# Side-chain replacements in a nanobody against a colicin D immunity domain protein

The starting design is a nanobody (VHH) modelled against a helical face of a colicin D immunity protein domain-containing protein from Denitrovibrio. All structures and binding effects here, however reasonable, are computed rather than measured.

Target sequence: MDVFDKMLKEAIRAARDEDLPDSVLEQIKYIYDNKTKFTDISLIDELVERLEDYEPFADVGCGNESYSTADVKRAVENILSR

Starting nanobody: QVQLQESGGGLVQPGGSLRLSCAASGSISSNDFAGWYRQAPGKQREPVAISLTADLGDYAEPVKGRFTISRDNAQNKVYLQMNSLKPEDTAVYYCWLHKLALSQISWGQGTQVTVSS

In silico complex, binder last:
């Protein structure tokens, strides 16, 4: 499973289980469908990391490394700006 | 809202096979996502398989290598081929469809799969 396949898998899980907005999922689907245009793999890795630890209302507790919806959106925007 | 109807469940011996079908009352597009969940008695509903694309699926660890998800968007159907069935696969299996453009998730009513001597 390549990094784009993992990105899409985690995005679908996040939308189904953690209320990732459908607008964000649409952008991620666009990245997947056009992956030959998105050659900076480090940005894709960053998005995957944020999706793996996504919580829509990230907790402010000690040692929490959760990512909010805004964090995921910023990672998506960084990819799309290229 | 799209309605989903599962079929193909039933009683099967360990080591047997079943093919589940999920018929959608509306179109399934390349932007839509679909999959299968299951729920065994006394357990939480758990994911089984996700159709990431028409050609690519992702699977829960206990079913990898035994189950295959596929879909036919032209026929508005999603399938789950289940091979090498085990008693622990006994559950109600649910189809789901996420119509992305409509922001709608639909669930089927479920089909019972029972793996027993």
């Amino acid at each position: 499973m390549d990094v784009f396949d993992k990105m899409l898998k985690e995005a679908i899980r996040a939308a189904r289980d953690e209320d990732l907005p459908d607008s964000v999922l649409e952008q991620i689907k666009y990245i997947y469908d056009n992956k030959t245009k998105f050659t900076d793999i480090s940005l894709i890795d960053e998005l995957v990391e944020r999706l793996e630890d996504y919580e829509p209302f990230a907790d402010v507790g000690c040692g929490n490394e959760s990512y909010s919806t805004a964090d995921v959106k910023r990672a998506v925007e960084n990819i799309l700006s290229r | 809202q799209v309605q989903l109807q599962e079929s193909g469940g039933g009683l099967v011996q360990p080591g047997g096979s079943l093919r589940l079908s999920c018929a959608a009352s509306g179109s399934i597009s390349s932007n839509d996502f679909a999959g299968w969940y299951r729920q065994a008695p006394g357990k939480q509903r758990e994911p089984v398989a996700i159709s990431l694309t028409a050609d690519l699926g992702d699977y829960a660890e206990p079913v990898k290598g035994r189950f295959t998800i596929s879909r036919d968007n032209a026929q508005n159907k999603v399938y789950l081929q289940m091979n090498s069935l085990k008693p622990e696969d006994t559950a109600v299996y649910y189809c789901w469809l996420h119509k992305l453009a409509l922001s709608q998730i639909s669930w089927g009513q479920g089909t019972q799969v029972t793996v027993s001597s």

Residues are numbered sequentially along each chain, not by an antibody scheme. In the binder's CDR1, F33 lies against target L8, I12, L25 and K29, and the S30 backbone hydrogen-bonds to that lysine. In CDR2, I50 meets target I12, L52 meets target L8 and K9, T53 meets target Y32, and L56 meets target D5, while D58 forms a salt bridge with target K9. In CDR3, H98 and S103 hydrogen-bond to target D22, L100 covers target D22, L25 and E26, and W96 rests on target R16. Framework residue Y37 hydrogen-bonds to target R16 and D17.

Each design makes replacements in the parent sequence, meaning the best nanobody so far.

1. With S30→D and L52→I, the design ranks far higher than the start and becomes the parent sequence. In CDR1, position 30 loses its backbone hydrogen bond and only grazes target K29. In CDR2, I52 keeps the leucine's contacts with target L8 and K9, and elsewhere binder W96 gains contact with target I12. The β-branched isoleucine may fit better, or the aspartate may benefit from the nearby positive charge, but the two effects cannot be separated.

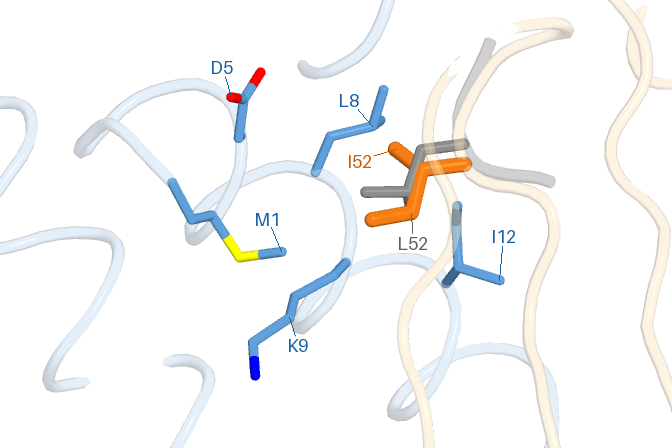
L52→I beside target M1, D5, L8, K9 and I12, with the old side chain gray, the new one orange and target residues blue. The close-ups each come from a single predicted structure, whose polar contacts are dashed; the text follows the consensus of the predictions, so the two can differ.

2. The CDR3 replacements H98→Y and I105→L are expected to reduce affinity greatly. In the parent sequence, H98 hydrogen-bonds to target R16 and D22, and both H98 and I105 lie against that arginine. Y98 keeps the bond to target D22 and reaches target L25, but neither new residue holds on to target R16. This loss may outweigh the hydrogen bond that binder Y37 gains to the arginine. The pair is set aside.

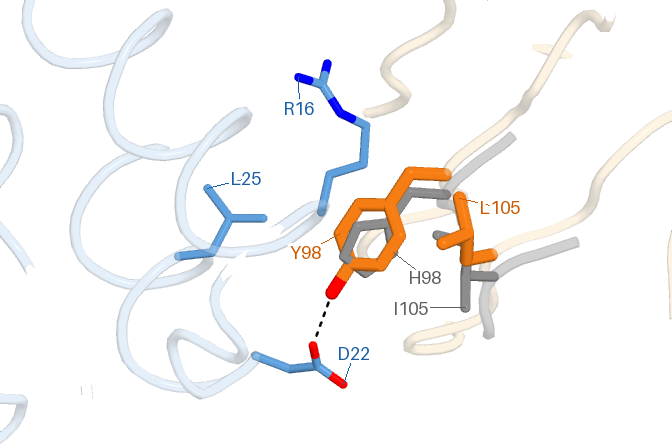
H98→Y and I105→L near target R16, D22 and L25.

3. Making I50→F and L56→I in CDR2 gives a design that ranks far lower, so the parent sequence stands. I56 meets target D5 as the leucine does, but position 50 shifts from target I12 to R16. Binder W96 loses both of those target residues, and binder Y37 loses its hydrogen bond to target D17. The larger ring probably crowds its neighbours.

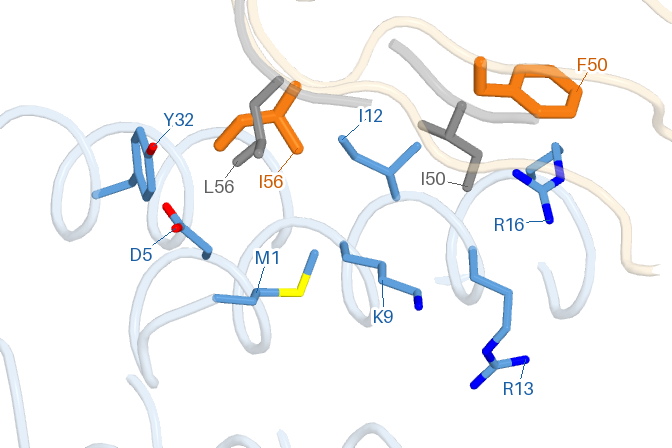
L56→I and I50→F among target residues including D5, K9, I12 and R16.

4. I50→V together with L56→P is expected to hurt severely, and neither is kept. The parent residues touch target I12 and D5 respectively, but the variant cannot be placed reliably on the target, so its contacts are unknown. Valine may be too short to cover target I12, or proline may distort CDR2.

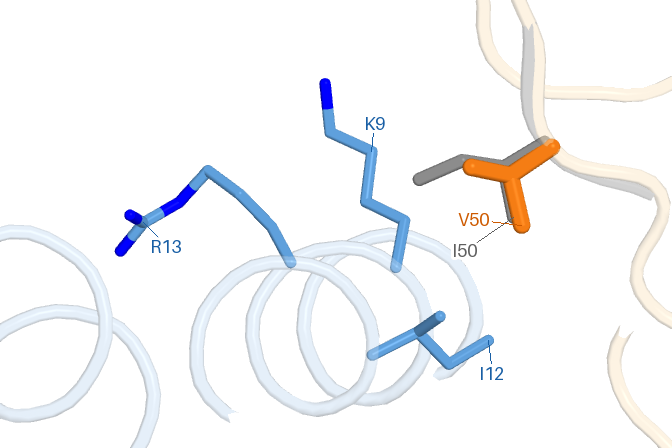
I50→V laid onto the parent's pose, near target K9, I12 and R13.

5. A design carrying T53→V and H98→N ranks far below the parent sequence and is dropped. Binder T53 normally rests on target Y32, while H98 links target R16 and D22. No dependable arrangement emerges for the variant. Valine removes a hydroxyl and asparagine lacks histidine's ring and reach, so either could be responsible.

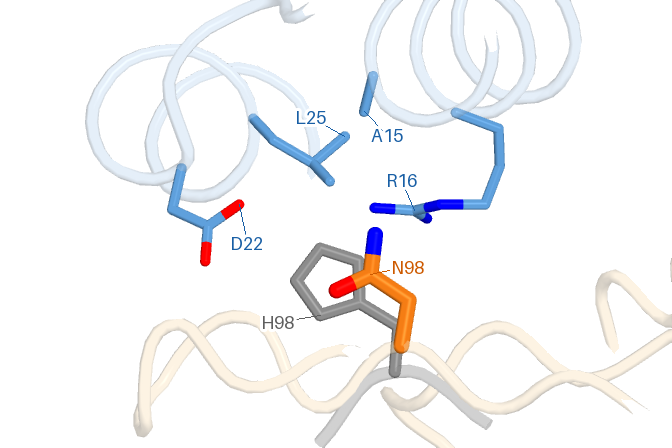
H98→N superimposed on the parent's pose, with target A15, R16, D22 and L25.

6. The replacements D58→P and L100→I are expected to reduce affinity sharply and are discarded. In the parent sequence, D58 touches target M1 and pairs with target K9, and L100 spans target L25, E26 and K29. The variant's placement is uncertain. Proline cannot form the salt bridge, which is one likely cost, and isoleucine may also fit the helix surface less well.

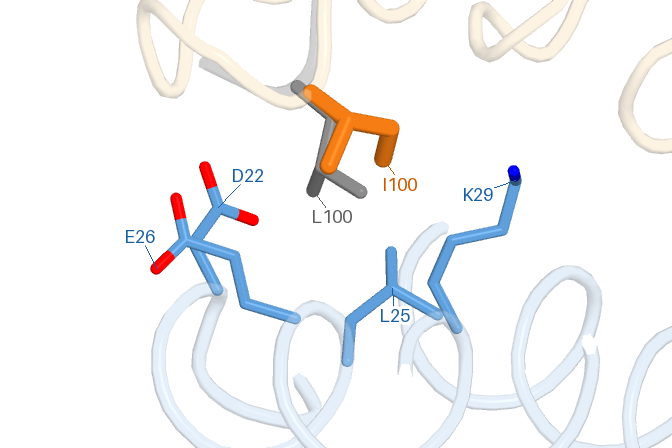
L100→I laid onto the parent's pose beside target D22, L25, E26 and K29.

7. Combining I52→L, H98→Y, L102→A and I105→L ranks far lower, leaving the parent sequence unchanged. Position 52 still meets target L8 and K9, position 105 still meets target R16, and position 102 has no lasting contact in either form. Y98 keeps the hydrogen bond to target D22 but trades target R16 for L25, while binder Y37 gains a bond to the arginine. These modest shifts do not clearly explain so large a fall.

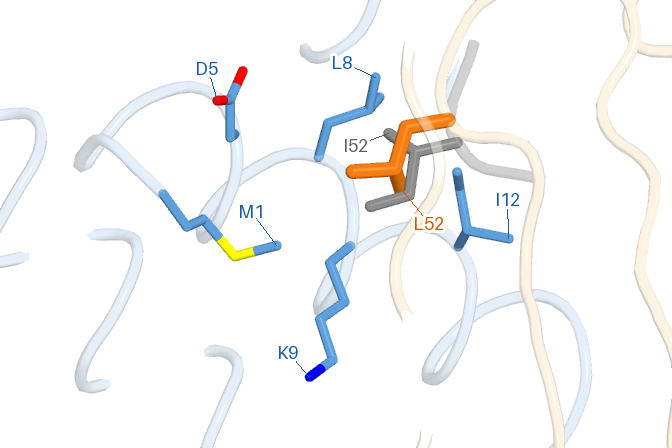
I52→L with target M1, D5, L8, K9 and I12.

8. L56→T and L100→H together are expected to hurt greatly, so both leucines stay. Binder L56 lies on target D5, and L100 on target L25, E26 and K29, but the variant yields no trustworthy pose for comparison. Even charged side chains have nonpolar stems, and leucine may cover these better than the more polar replacements do.

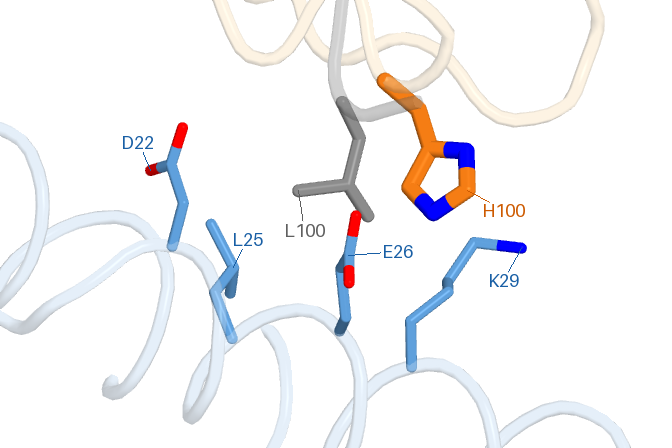
L100→H superimposed on the parent's pose, near target D22, L25, E26 and K29.

9. With A34→M, H98→Y, A101→G and I105→L, the design ranks higher and becomes the parent sequence. Y98 gives up target R16 but lies against target A15 and L25 and still hydrogen-bonds to D22. L105 maintains contact with target R16. Whereas A101 only brushes target E26, G101 bonds to target D22 through its backbone, and binder S103 loses its own bond there. Binder N31 and Y37 gain hydrogen bonds to target K29 and R16 respectively. Because H98→Y and I105→L alone rank far lower in design 2, the difference lies with A34→M, A101→G or both. Glycine may let CDR3 settle around the tyrosine, while position 34 in CDR1, off the interface before and after, could act only indirectly.

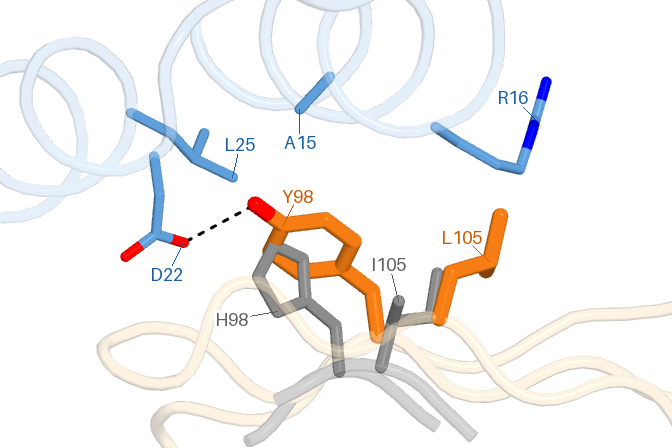
H98→Y and I105→L beside target A15, R16, D22 and L25.

10. F33→D and G101→P are expected to reduce affinity markedly and are not carried forward. The binder's new aspartate forms salt bridges with target R16 and K29 but abandons target L8, I12 and L25. Proline, which has no backbone NH, loses the bond to target D22 and scarcely reaches target E26, although binder S103 regains its bond to D22. The new charge pairs seem unable to repay the lost nonpolar contact and backbone bond.

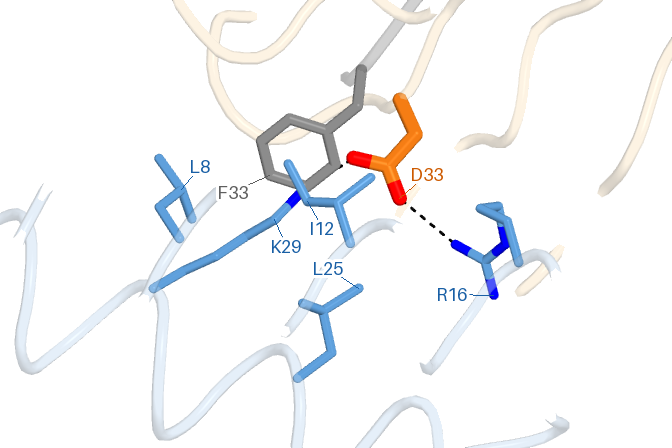
F33→D amid target L8, I12, R16, L25 and K29.

11. The CDR1 pair D30→N and F33→W ranks far lower, and the parent sequence is retained. The backbone at position 30 hydrogen-bonds to target K29 in both the current parent and the variant. W33 keeps target I12, L25 and K29 but loses L8. Binder W96 also loses target I12, though Y98 gains target R16. These changes suggest that tryptophan is too bulky for the site.

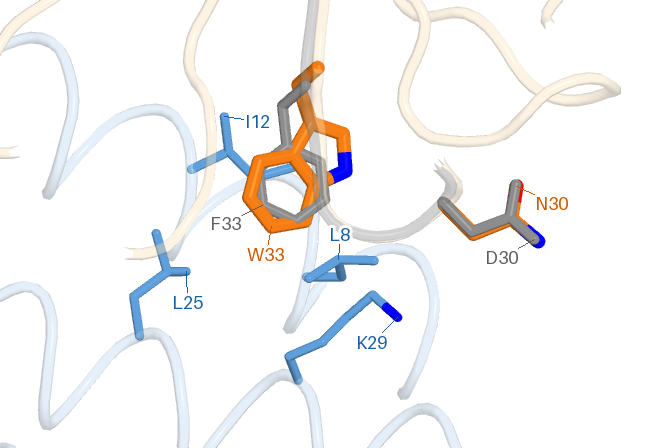
F33→W and D30→N with target L8, I12, L25 and K29.

12. Introducing D30→Y, F33→L, I52→R and S103→G is expected to hurt badly, and the set is rejected. The parent residues contact target K29, the patch around target I12, target L8 and K9, and target D22, respectively. The variant has no well-defined placement, so no single cause can be assigned. Leucine may underfill the phenylalanine's site, and arginine would bring positive charge close to target K9.

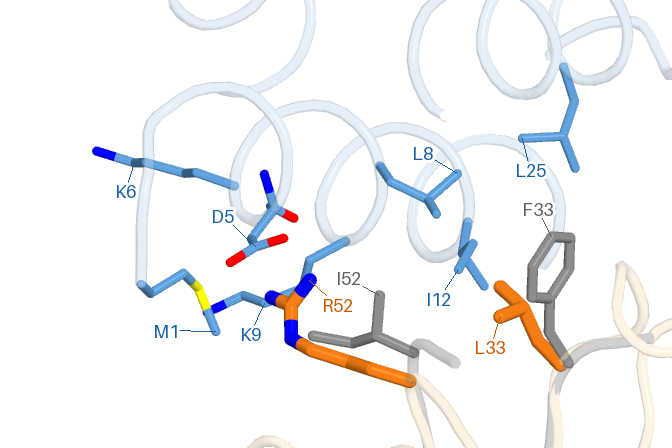
I52→R and F33→L laid onto the parent's pose, among target residues including D5, L8, K9, I12 and L25.

13. The design with I50→F and Y98→F ranks far lower and is not adopted. In the parent sequence, I50 touches target I12, and Y98 touches target A15 and L25 while bonding to D22. The new contacts cannot be assigned with confidence. F98 lacks the hydroxyl for such a bond, and F50 may cause the crowding suspected in design 3.

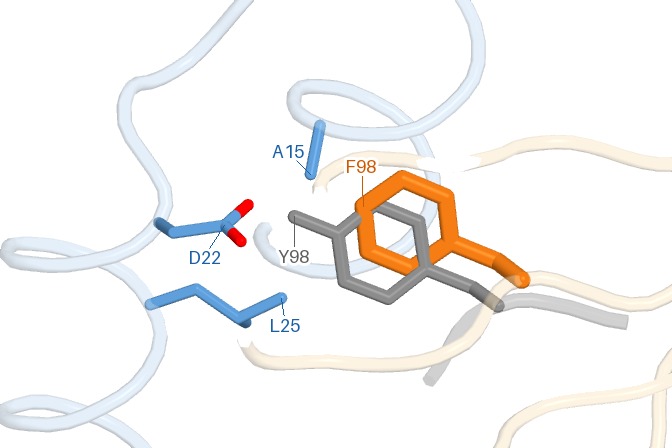
Y98→F near target A15, D22 and L25.

14. For L100→M with G101→P, the prediction is a large loss of affinity, so the parent sequence stays. M100 retains target E26 but lets go of L25 and K29. P101 again exchanges the backbone bond to target D22 for a glancing contact with target E26, and binder D30 loses its backbone bond to target K29. Either replacement could loosen the fit of CDR3.

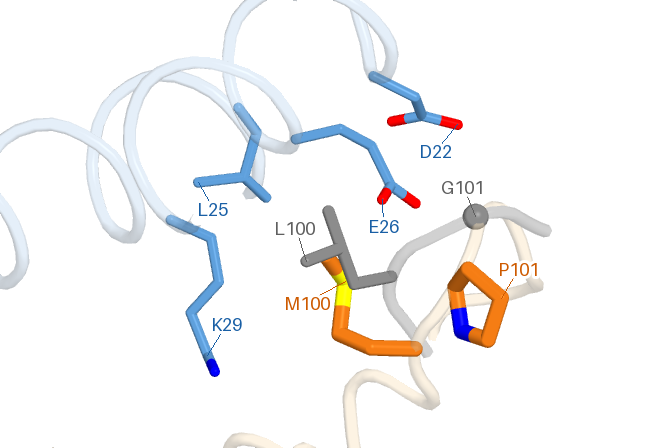
L100→M and G101→P beside target D22, L25, E26 and K29.

15. A54→P and S103→G are expected to enhance affinity, and both enter the parent sequence. Where S103 simply rests against target D22, G103 makes a backbone hydrogen bond to it, though binder D30 loses its bond to target K29. Position 54 has no persistent target contact before or after. Glycine may let CDR3 turn toward the carboxylate, and proline may stiffen CDR2, but neither is tested alone.

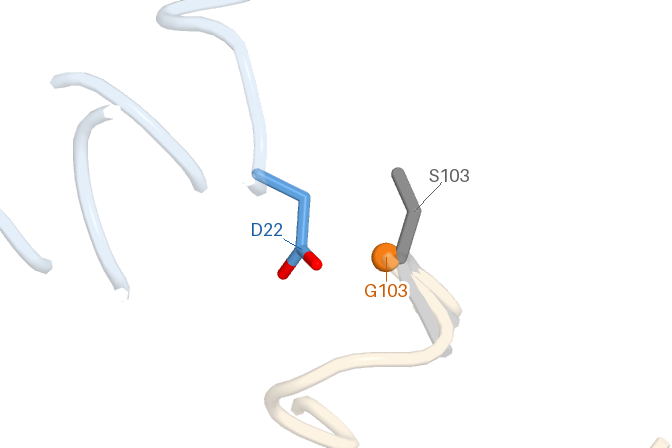
S103→G next to target D22.

16. With L102→S and G103→N, the design ranks lower and is not kept. Position 102 only skims target D22 as either leucine or serine. N103 touches that aspartate but lacks glycine's backbone hydrogen bond, which plausibly accounts for the decline.

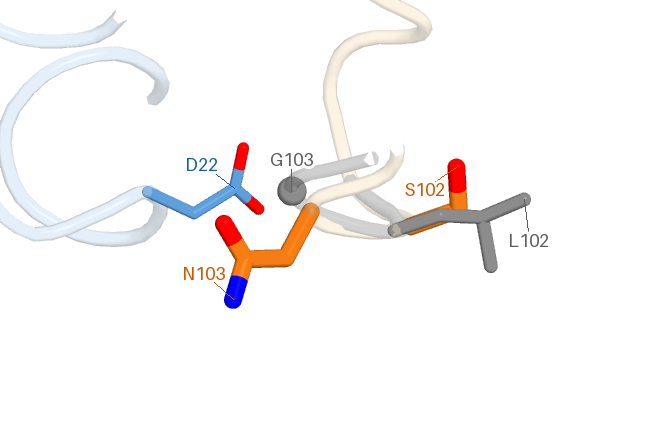
G103→N and L102→S next to target D22.

The best sequence overall is design 15, which ranks far above the start and has a confidently predicted interface. It carries S30→D, A34→M, L52→I, A54→P, H98→Y, A101→G, S103→G and I105→L.

Final nanobody: QVQLQESGGGLVQPGGSLRLSCAASGSISDNDFMGWYRQAPGKQREPVAISITPDLGDYAEPVKGRFTISRDNAQNKVYLQMNSLKPEDTAVYYCWLYKLGLGQLSWGQGTQVTVSS

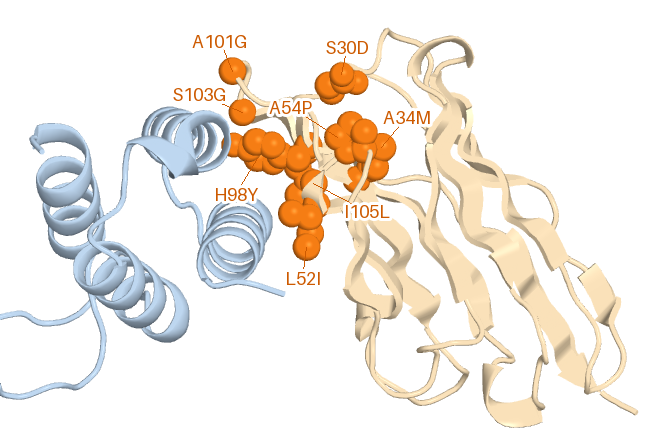
The whole final complex, with the target pale blue, the binder pale orange and side chains that differ from the start as orange spheres.

Against this target, the predictions favor closely fitted nonpolar side chains over target L8, I12 and L25: phenylalanine at binder position 33, isoleucine at 50 and 52, and leucine at 100. Around this core, they favor a partner for each of the main charged residues. Binder D58 pairs with target K9, N31 bonds to target K29, and Y37, W96 and L105 surround target R16. Target D22 is served by binder Y98 and the backbones of glycines at 101 and 103, although the tyrosine is favored only in the company of M34 and G101.

Since the replacements come in groups, the cautions are inferences. The predictions disfavor designs with larger rings at binder position 33 or 50, charge at 33 or 52, substitutes for L100, or proline at the contact positions 56, 58 and 101.